# Fitting a nanobody to DNA topoisomerase

The surface of DNA topoisomerase covered by this nanobody consists mostly of loops, with a few strand residues. Acidic side chains lie alongside hydrophobic ones and backbone groups available for hydrogen bonding.

Target sequence: MSDYLDRIKKIMELKSRSKALVVMEESLKKGFKYVVRDCDSEYLSFFSLKPKKYMDLGSWGYVNENAQGALPSTVILKNTDITEISWRNKQPIIITEFLKYQKAGLEDELFRVEEQR

Starting nanobody: EVQLLESGGGLVQPGGSLRLSCAASGFELDGGHMSWVRQAPGKGPEWVSGIRGKKSTTYYAASVKGRFTISRDNSKNTLYLQMNSLRAEDTAVYYCARGFTPFLSGGFGPRGQGTLVTVSS

Computed backbone of the complex, before any changes:
């Protein structure tokens, strides 16, 4: 029973992660390039220019000299399953690189879970 | 999409009080950071106050600490700024924003027209 429930939870997490990756692909089409998570935030936030990490305030934001041409951060994603995007990150995550790594890993993980039954 | 609408500004005498409101849609206020930012005529934007996370940790610029109080009502998805002991230098257009940055474009979520606070001397 508990092994079965653990497997179902993992599959649900992988599906939730896959849905979030679709949102990230759509954000690329809108011109966003970076994704971050502010301290204690349930949301992922998206930036078109490299944001700065403001440690005293617990959030990421554009720097002064780069605000011109920056897209408003109107695309956000409520997601608590992608824990590797967190306030502990020293640098913002580049969406295209994240998608490459995660898609390959996600496919392998789903294959392994289904093979074990 | 994220939308924010500020209201509650007006004309007030020095020493007076005002309460600003920011109605949010498209996201839950307690899921991240929210800030108030102001812009006086002819000057750049200035971060005023912020509130973070579900514990509602609050932060203030030195220029307003002790006079302004940020709060939110999650049932109405609304952010507030209570401004007391107002001074002429508090005259500005006030904006609410998602996250924190000293700038109103780019790193902020969308903003409306703001709400004007005028403190007459």
């Amino acid at each position: 029973m508990s092994d079965y429930l653990d497997r179902i939870k993992k599959i649900m997490e992988l599906k939730s992660r896959s849905k979030a990756l679709v949102v990230m692909e759509e954000s690329l089409k809108k011109g966003f390039k970076y994704v971050v998570r502010d301290c204690d935030s349930e949301y992922l936030s998206f930036f078109s220019l490299k944001p700065k990490k403001y440690m005293d305030l617990g959030s990421w934001g554009y720097v002064n000299e780069n605000a011109q041409g920056a897209l408003p951060s109107t695309v956000i994603l409520k997601n608590t399953d992608i824990t590797e995007i967190s306030w502990r990150n020293k640098q913002p995550i580049i969406i295209t690189e994240f998608l490459k790594y995660q898609k390959a890993g996600l496919e392998d993980e789903l294959f392994r879970v289904e093979e074990q039954r | 999409e994220v939308q924010l609408l500020e209201s509650g500004g007006g004309l007030v005498q020095p020493g007076g009080s005002l309460r600003l409101s920011c109605a949010a849609s498209g996201f839950e206020l307690d899921g991240g950071h929210m800030s108030w930012v102001r812009q006086a005529p002819g000057k750049g934007p200035e971060w005023v106050s912020g509130i973070r996370g579900k514990k509602s940790t609050t932060y203030y610029a030195a220029s307003v600490k002790g006079r302004f109080t940020i709060s939110r009502d999650n049932s109405k998805n609304t952010l507030y700024l209570q401004m007391n002991s107002l001074r002429a230098e508090d005259t500005a257009v006030y904006y609410c924003a998602r996250g924190f940055t000293p700038f109103l474009s780019g790193g902020f979520g969308p903003r409306g027209q703001g709400t004007l606070v005028t403190v007459s001397s």

Every structure and outcome here is computed rather than measured. Numbering runs sequentially along each chain, not by an antibody scheme. Each trial makes replacements in the best binder so far, called the reference, which changes only when a variant improves on it.

## Trial 1

Gly32 in the binder's CDR1 grazes target Ser41 and Tyr43. What does p.Gly32Ile do?

It is predicted to destabilize the complex. No reliable pose emerges, but a branched side chain may be too bulky here.

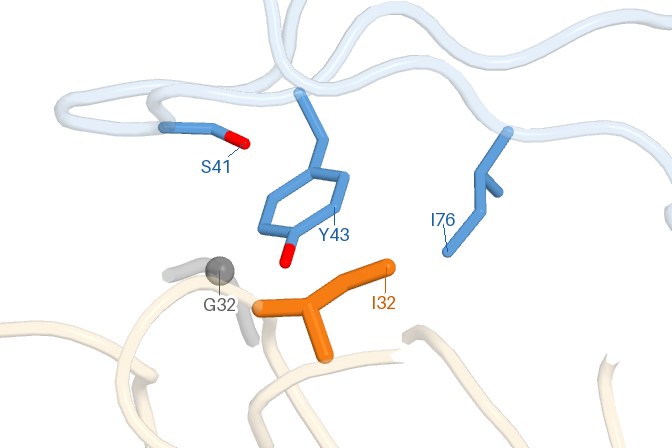
Close-up of p.Gly32Ile, with the old residue gray, the new orange, and target Ser41, Tyr43 and Ile76 blue. Throughout, dashed lines are the polar contacts of just the one model drawn; some don't hold up in repeat predictions, and the text doesn't count them.

## Trial 2

In CDR3, Gly99 brushes target Asp38 and Ser59, while Phe108 brushes target Pro72 and Ser73. How does p.Gly99Ser/p.Phe108Ile fare?

Computed binding goes down. The variant cannot be placed confidently, and neither replacement can be blamed individually.

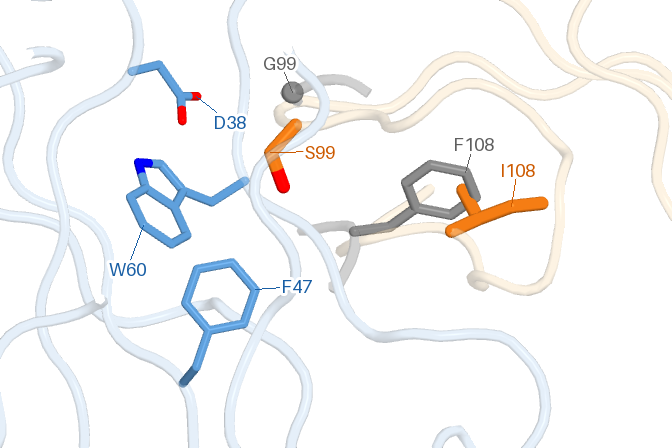
The p.Gly99Ser/p.Phe108Ile variant laid onto the reference pose, with target Asp38, Phe47 and Trp60.

## Trial 3

CDR1's Glu28 forms a salt bridge with target Lys78 and a backbone hydrogen bond to target Tyr43, near the target's like-charged Glu42. What happens when it changes alongside the lightly touching Gly99, in p.Glu28Asp/p.Gly99Tyr?

The pair is predicted to be harmless, but is not kept. With the pose uncertain, contacts cannot explain this tolerance.

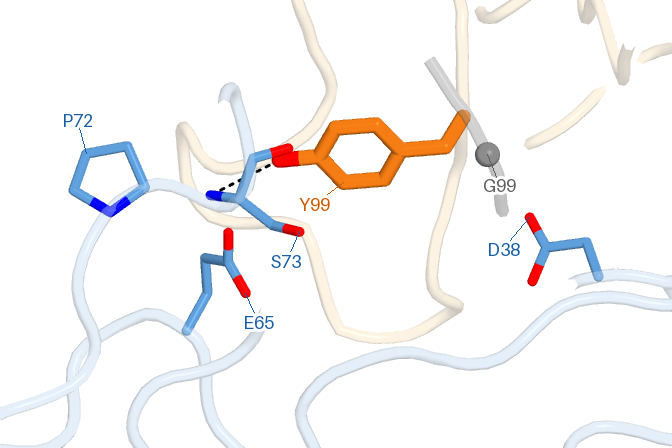
The p.Gly99Tyr site with target Asp38, Glu65, Pro72 and Ser73.

## Trial 4

CDR3's Phe100 rests against target Leu57, and its backbone hydrogen-bonds to target Ser59. Does p.Phe100His matter?

Computed binding is about unchanged, and the reference stays. No dependable pose results, though the tie suggests phenylalanine is not essential.

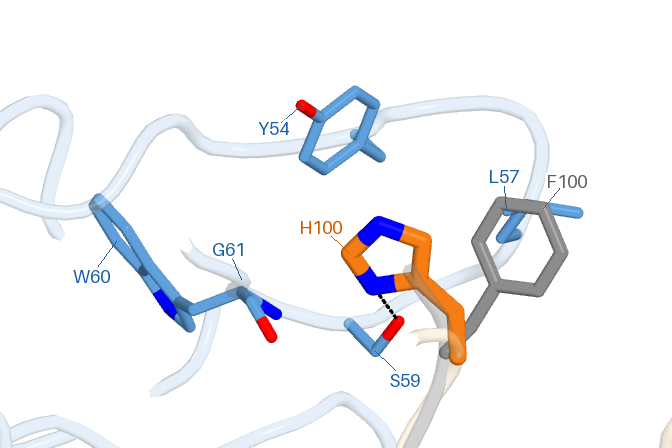
The p.Phe100His site with target Tyr54, Leu57 and Ser59.

## Trial 5

Binder Phe100 contacts target Leu57 and Ser59, and Gly109, also in CDR3, skims target Ser73. What follows from p.Phe100Met/p.Gly109Asp?

This is a better predicted binder and becomes the reference. Met100 preserves both contacts, and Asp109 settles against target Thr74. Binder Tyr59 and Pro102 now meet target Leu57, and binder Ser105 meets target Tyr62. Broader packing may explain the gain, which cannot be assigned to either replacement.

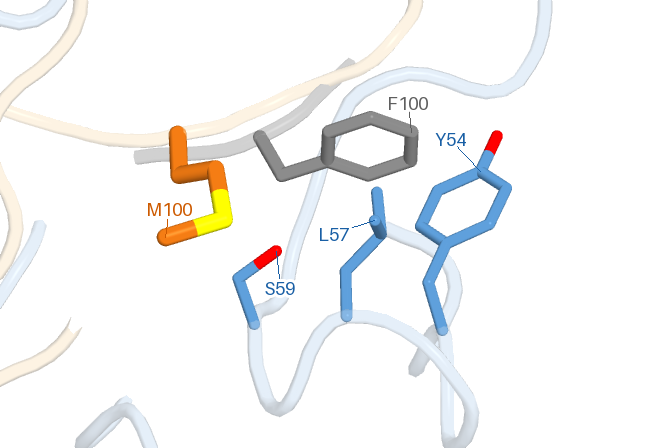
The p.Phe100Met site with target Tyr54, Leu57 and Ser59.

## Trial 6

CDR1's Gly31 shares a backbone-to-backbone hydrogen bond with target Glu42, and binder Asp109 lies against target Thr74. What is the effect of p.Gly31His/p.Asp109Gln?

Computed binding goes down sharply. There is no trustworthy pose, but larger side chains could disturb either contact.

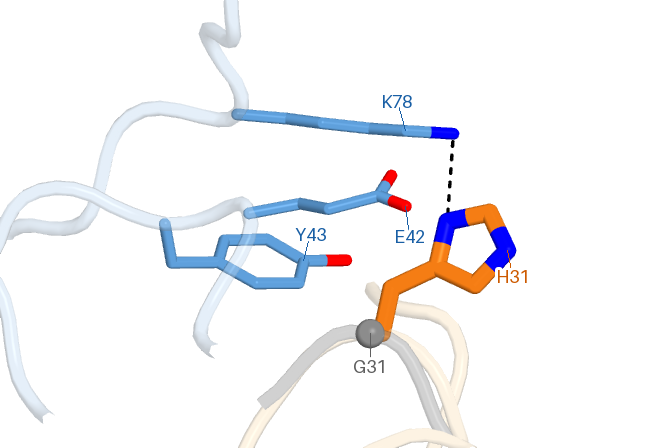
The p.Gly31His site with target Glu42, Tyr43 and Lys78.

## Trial 7

CDR2's Arg52 leans on target Cys39, while CDR3's Gly106 just reaches target Ala70 and Pro72. How does p.Arg52Leu/p.Gly106Asp compare?

It is a far poorer predicted binder, with no clear placement. Removing a positive charge and adding a negative one may suit this acidic surface badly.

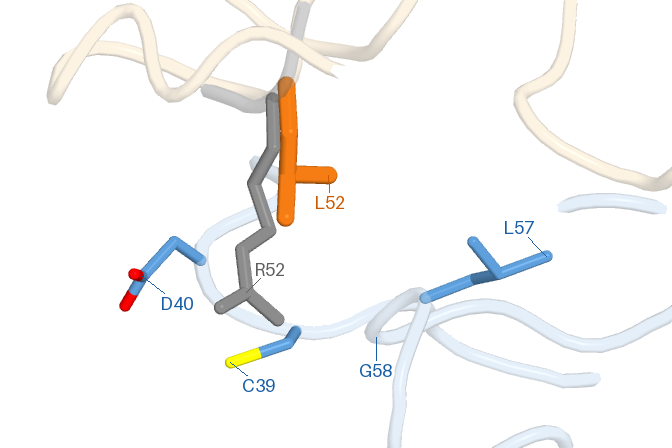
The p.Arg52Leu site with target Cys39, Asp40, Leu57 and Gly58.

## Trial 8

CDR2's Lys55 makes glancing contact with target Asp40. What comes of p.Lys55Ser?

The replacement is predicted to be helpful and is carried forward. Serine touches Asp40 just as lightly, so the contacts do not explain the gain.

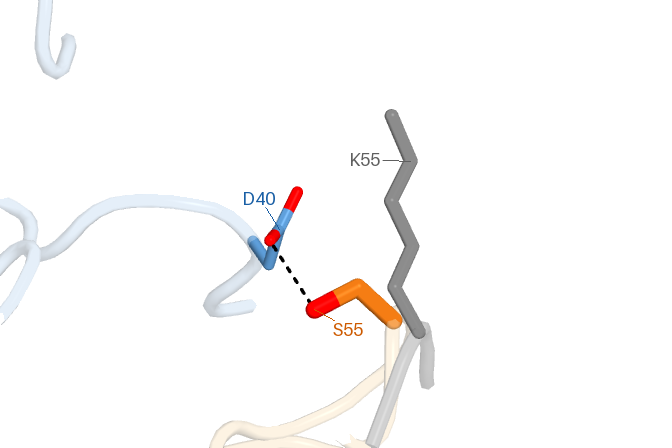
The p.Lys55Ser site with target Asp40.

## Trial 9

CDR2's Gly53 has no consistent partner, and binder Gly106 grazes target Tyr62, Ala70, Leu71 and Pro72. What does p.Gly53Ala/p.Gly106Pro do?

The pair is predicted to stabilize the complex and joins the reference. Ala53 brushes target Cys39, Asp40 and Ser41, and Pro106 nestles against target Tyr62 and Ala70. Binder His33 gains packing with target Ser59, although binder Ser105 loses contact with target Asn64 and Glu65. Replacing flexible glycines may steady the loops while filling space.

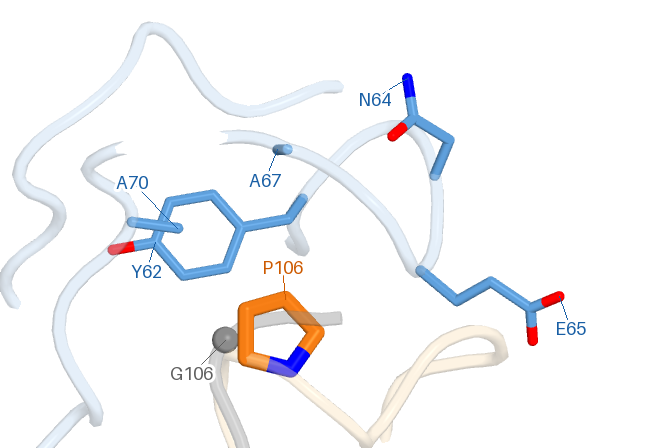
The p.Gly106Pro site with target Tyr62, Asn64, Glu65 and Ala70.

## Trial 10

Binder Glu28 bonds with target Tyr43 and Lys78, and CDR3's Pro102 sits against target Leu57. How does p.Glu28Asp/p.Pro102Ile fare?

Computed binding goes down. Both new residues retain those contacts, but packing is lost between binder Pro106 and target Tyr62, and between framework Arg111 and target Ile76. The binder may sit differently.

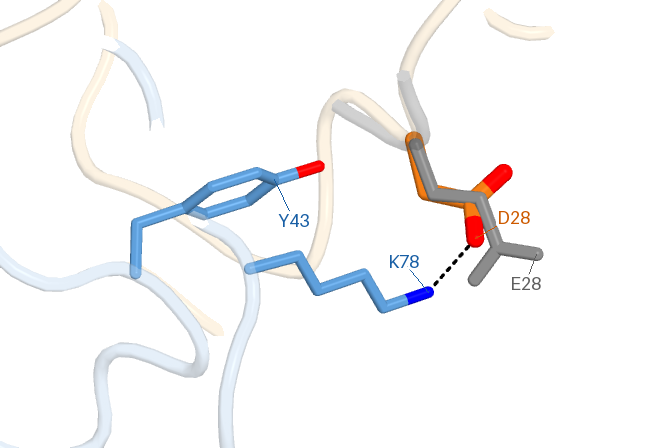
The p.Glu28Asp site with target Tyr43 and Lys78.

## Trial 11

Binder Arg52 now hydrogen-bonds to the target backbone at Asp56 and Leu57, while CDR3's Arg98 lies against target Ile76. What happens with p.Arg52Tyr/p.Arg98Phe?

It is predicted to destabilize the complex greatly. Tyr52 meets target Cys39 and Asp40, hydrogen-bonding to the latter, and Phe98 meets target Tyr43 and Ile76. These contacts apparently cannot offset losing Arg52's bonds, along with packing by binder Tyr59 on target Asp56 and binder Pro106 on target Tyr62 and Ala70.

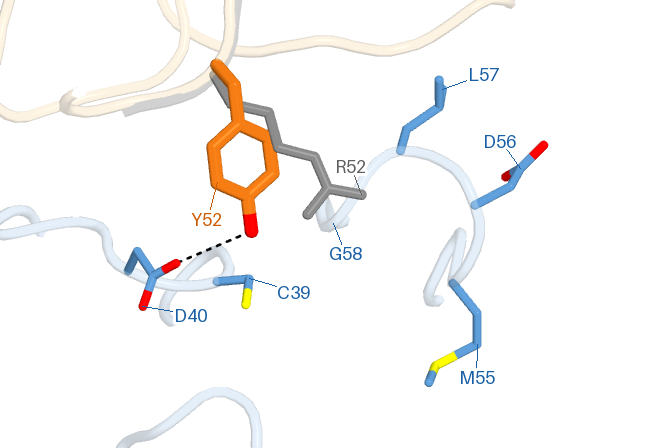
The p.Arg52Tyr site with target Cys39, Asp40, Asp56 and Leu57.

## Trial 12

The backbone of binder Met100 bonds to target Ser59, and binder Pro106 rests on target Tyr62 and Ala70. What follows from p.Met100Thr/p.Pro106Tyr?

The variant is a poorer predicted binder. Thr100 has no lasting contact, Tyr106 shifts to target Ala67 and Gln68, and binder Arg111 leaves target Ile76. Tyrosine may not fit proline's niche, though threonine could also contribute.

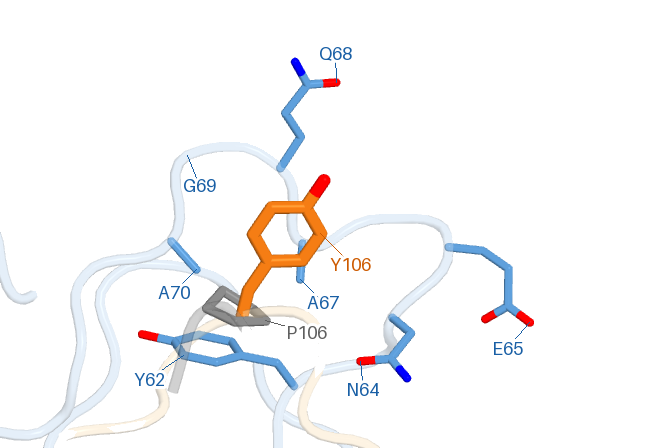
The p.Pro106Tyr site with target Tyr62, Ala67, Gln68 and Ala70.

## Trial 13

In CDR3, Ser105 now lacks a steady partner, while Asp109 contacts target Thr74. How does p.Ser105Arg/p.Asp109Leu compare?

The pair is predicted to be harmful. Arg105 reaches target Glu65, but Leu109 finds no stable contact. Binder Val2, Pro106 and Arg111 lose contacts with target Ile76, Tyr62 and Thr74, respectively, which probably outweighs the addition.

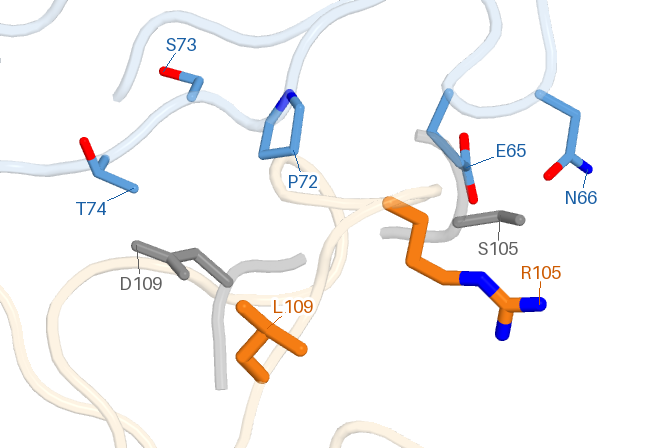
The p.Ser105Arg/p.Asp109Leu sites with target Glu65, Pro72 and Thr74.

## Trial 14

Binder Pro102 packs against target Leu57. What does p.Pro102Ile do alone?

Computed binding goes down. Ile102 holds no steady contact, and binder Val2, Phe27 and Glu28 lose their respective contacts with target Ile76, Tyr43 and Lys78. Proline's rigid ring may shape CDR3 in a way that seats the whole binder.

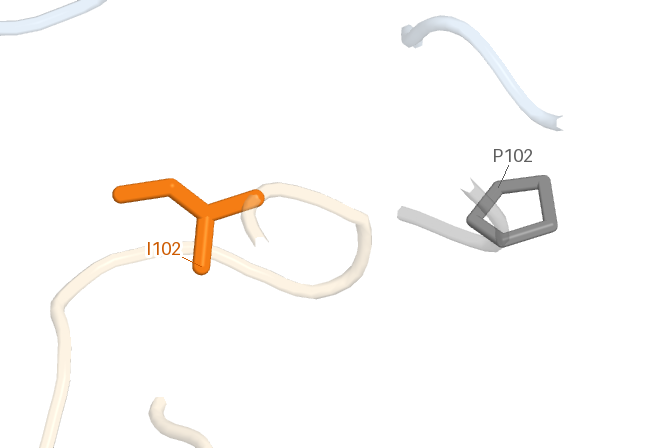
The p.Pro102Ile site, with the old binder laid onto the new pose and no target residue near enough to draw.

## Trial 15

Binder Asp109 sits against target Thr74. What is the effect of p.Asp109Glu?

It is predicted to destabilize the complex. Glu109 only grazes Thr74, binder Val2 leaves target Ile76, and binder Phe27 and Glu28 lose contacts with target Tyr43. Since the charge is unchanged, side-chain length probably matters.

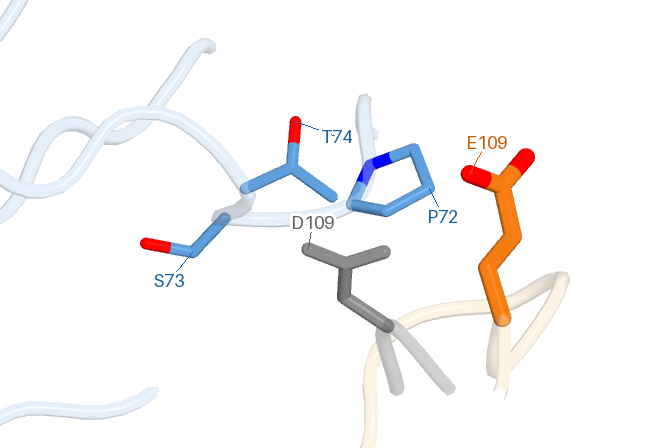
The p.Asp109Glu site with target Pro72, Ser73 and Thr74.

## Trial 16

Binder Gly31 makes backbone hydrogen bonds with target Ser41 and Glu42, and binder Pro102 contacts target Leu57. What comes of p.Gly31Asp/p.Pro102Ile?

The result is a poorer predicted binder. Asp31 gains a salt bridge to target Lys78, but loses the Ser41 bond and sits against the like-charged Glu42. Ile102 still meets Leu57, while binder Val2 and Phe27 lose packing. Because p.Pro102Ile is unfavorable alone, aspartate's own effect remains unclear.

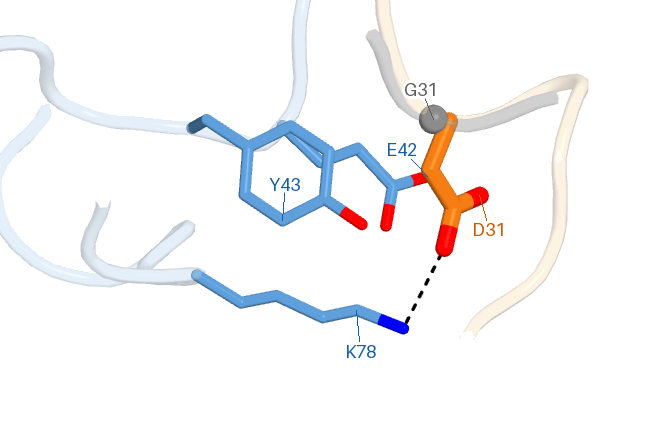
The p.Gly31Asp site with target Glu42, Tyr43 and Lys78.

## Trial 17

CDR1's His33 rests on target Asp38 and Ser59 and hydrogen-bonds to the target's Gly58 backbone. Binder Arg52 bonds to the adjoining backbone at Asp56 and Leu57. How does p.His33Leu/p.Arg52Asp fare?

Computed binding goes down steeply, and no convincing pose emerges. Both side chains lose their hydrogen-bond donors, and the acidic surface may repel aspartate.

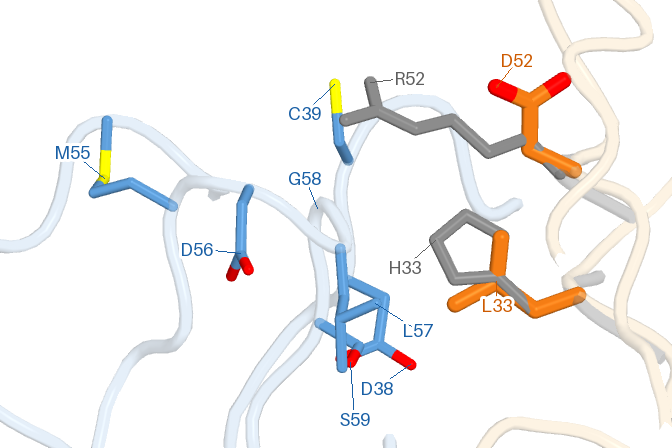
The p.His33Leu/p.Arg52Asp variant laid onto the reference pose, with target Asp38, Asp56, Leu57 and Gly58.

## What the target wants

The best design comes from trial 9 and carries p.Gly53Ala/p.Lys55Ser/p.Phe100Met/p.Gly106Pro/p.Gly109Asp. It is a far better predicted binder than the start, with an interface modelled at moderate confidence.

Final nanobody: EVQLLESGGGLVQPGGSLRLSCAASGFELDGGHMSWVRQAPGKGPEWVSGIRAKSSTTYYAASVKGRFTISRDNSKNTLYLQMNSLRAEDTAVYYCARGMTPFLSPGFDPRGQGTLVTVSS

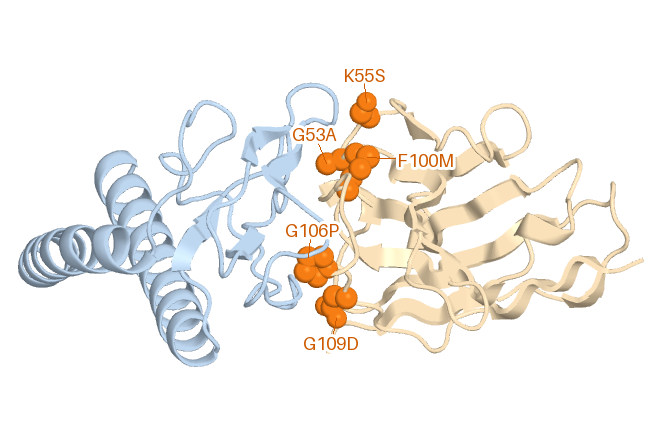
The whole final complex, with the target pale blue, the binder pale orange, and side chains that differ from the start as orange spheres.

The predictions favor hydrogen-bond donors facing the target backbone from Asp56 to Gly58, supplied by binder His33, Arg52 and Tyr59. In CDR3, they favor rigid Pro102 against target Leu57, compact Pro106 against target Tyr62 and Ala70, and short Asp109 against target Thr74. Serine is preferred to lysine at binder position 55. Only the preferences at 55, 102 and 109 among these are isolated by single replacements.

The predictions also favor preserving the contacts of binder Val2, Phe27, Glu28 and Arg111 around target Tyr43, Ile76 and Lys78, which poorer variants often lose. They argue against bulk at binder position 32 and, on evidence from paired replacements, against giving up binder Arg52 or Gly31. A new local contact is unlikely to help if it loosens the rest of the interface.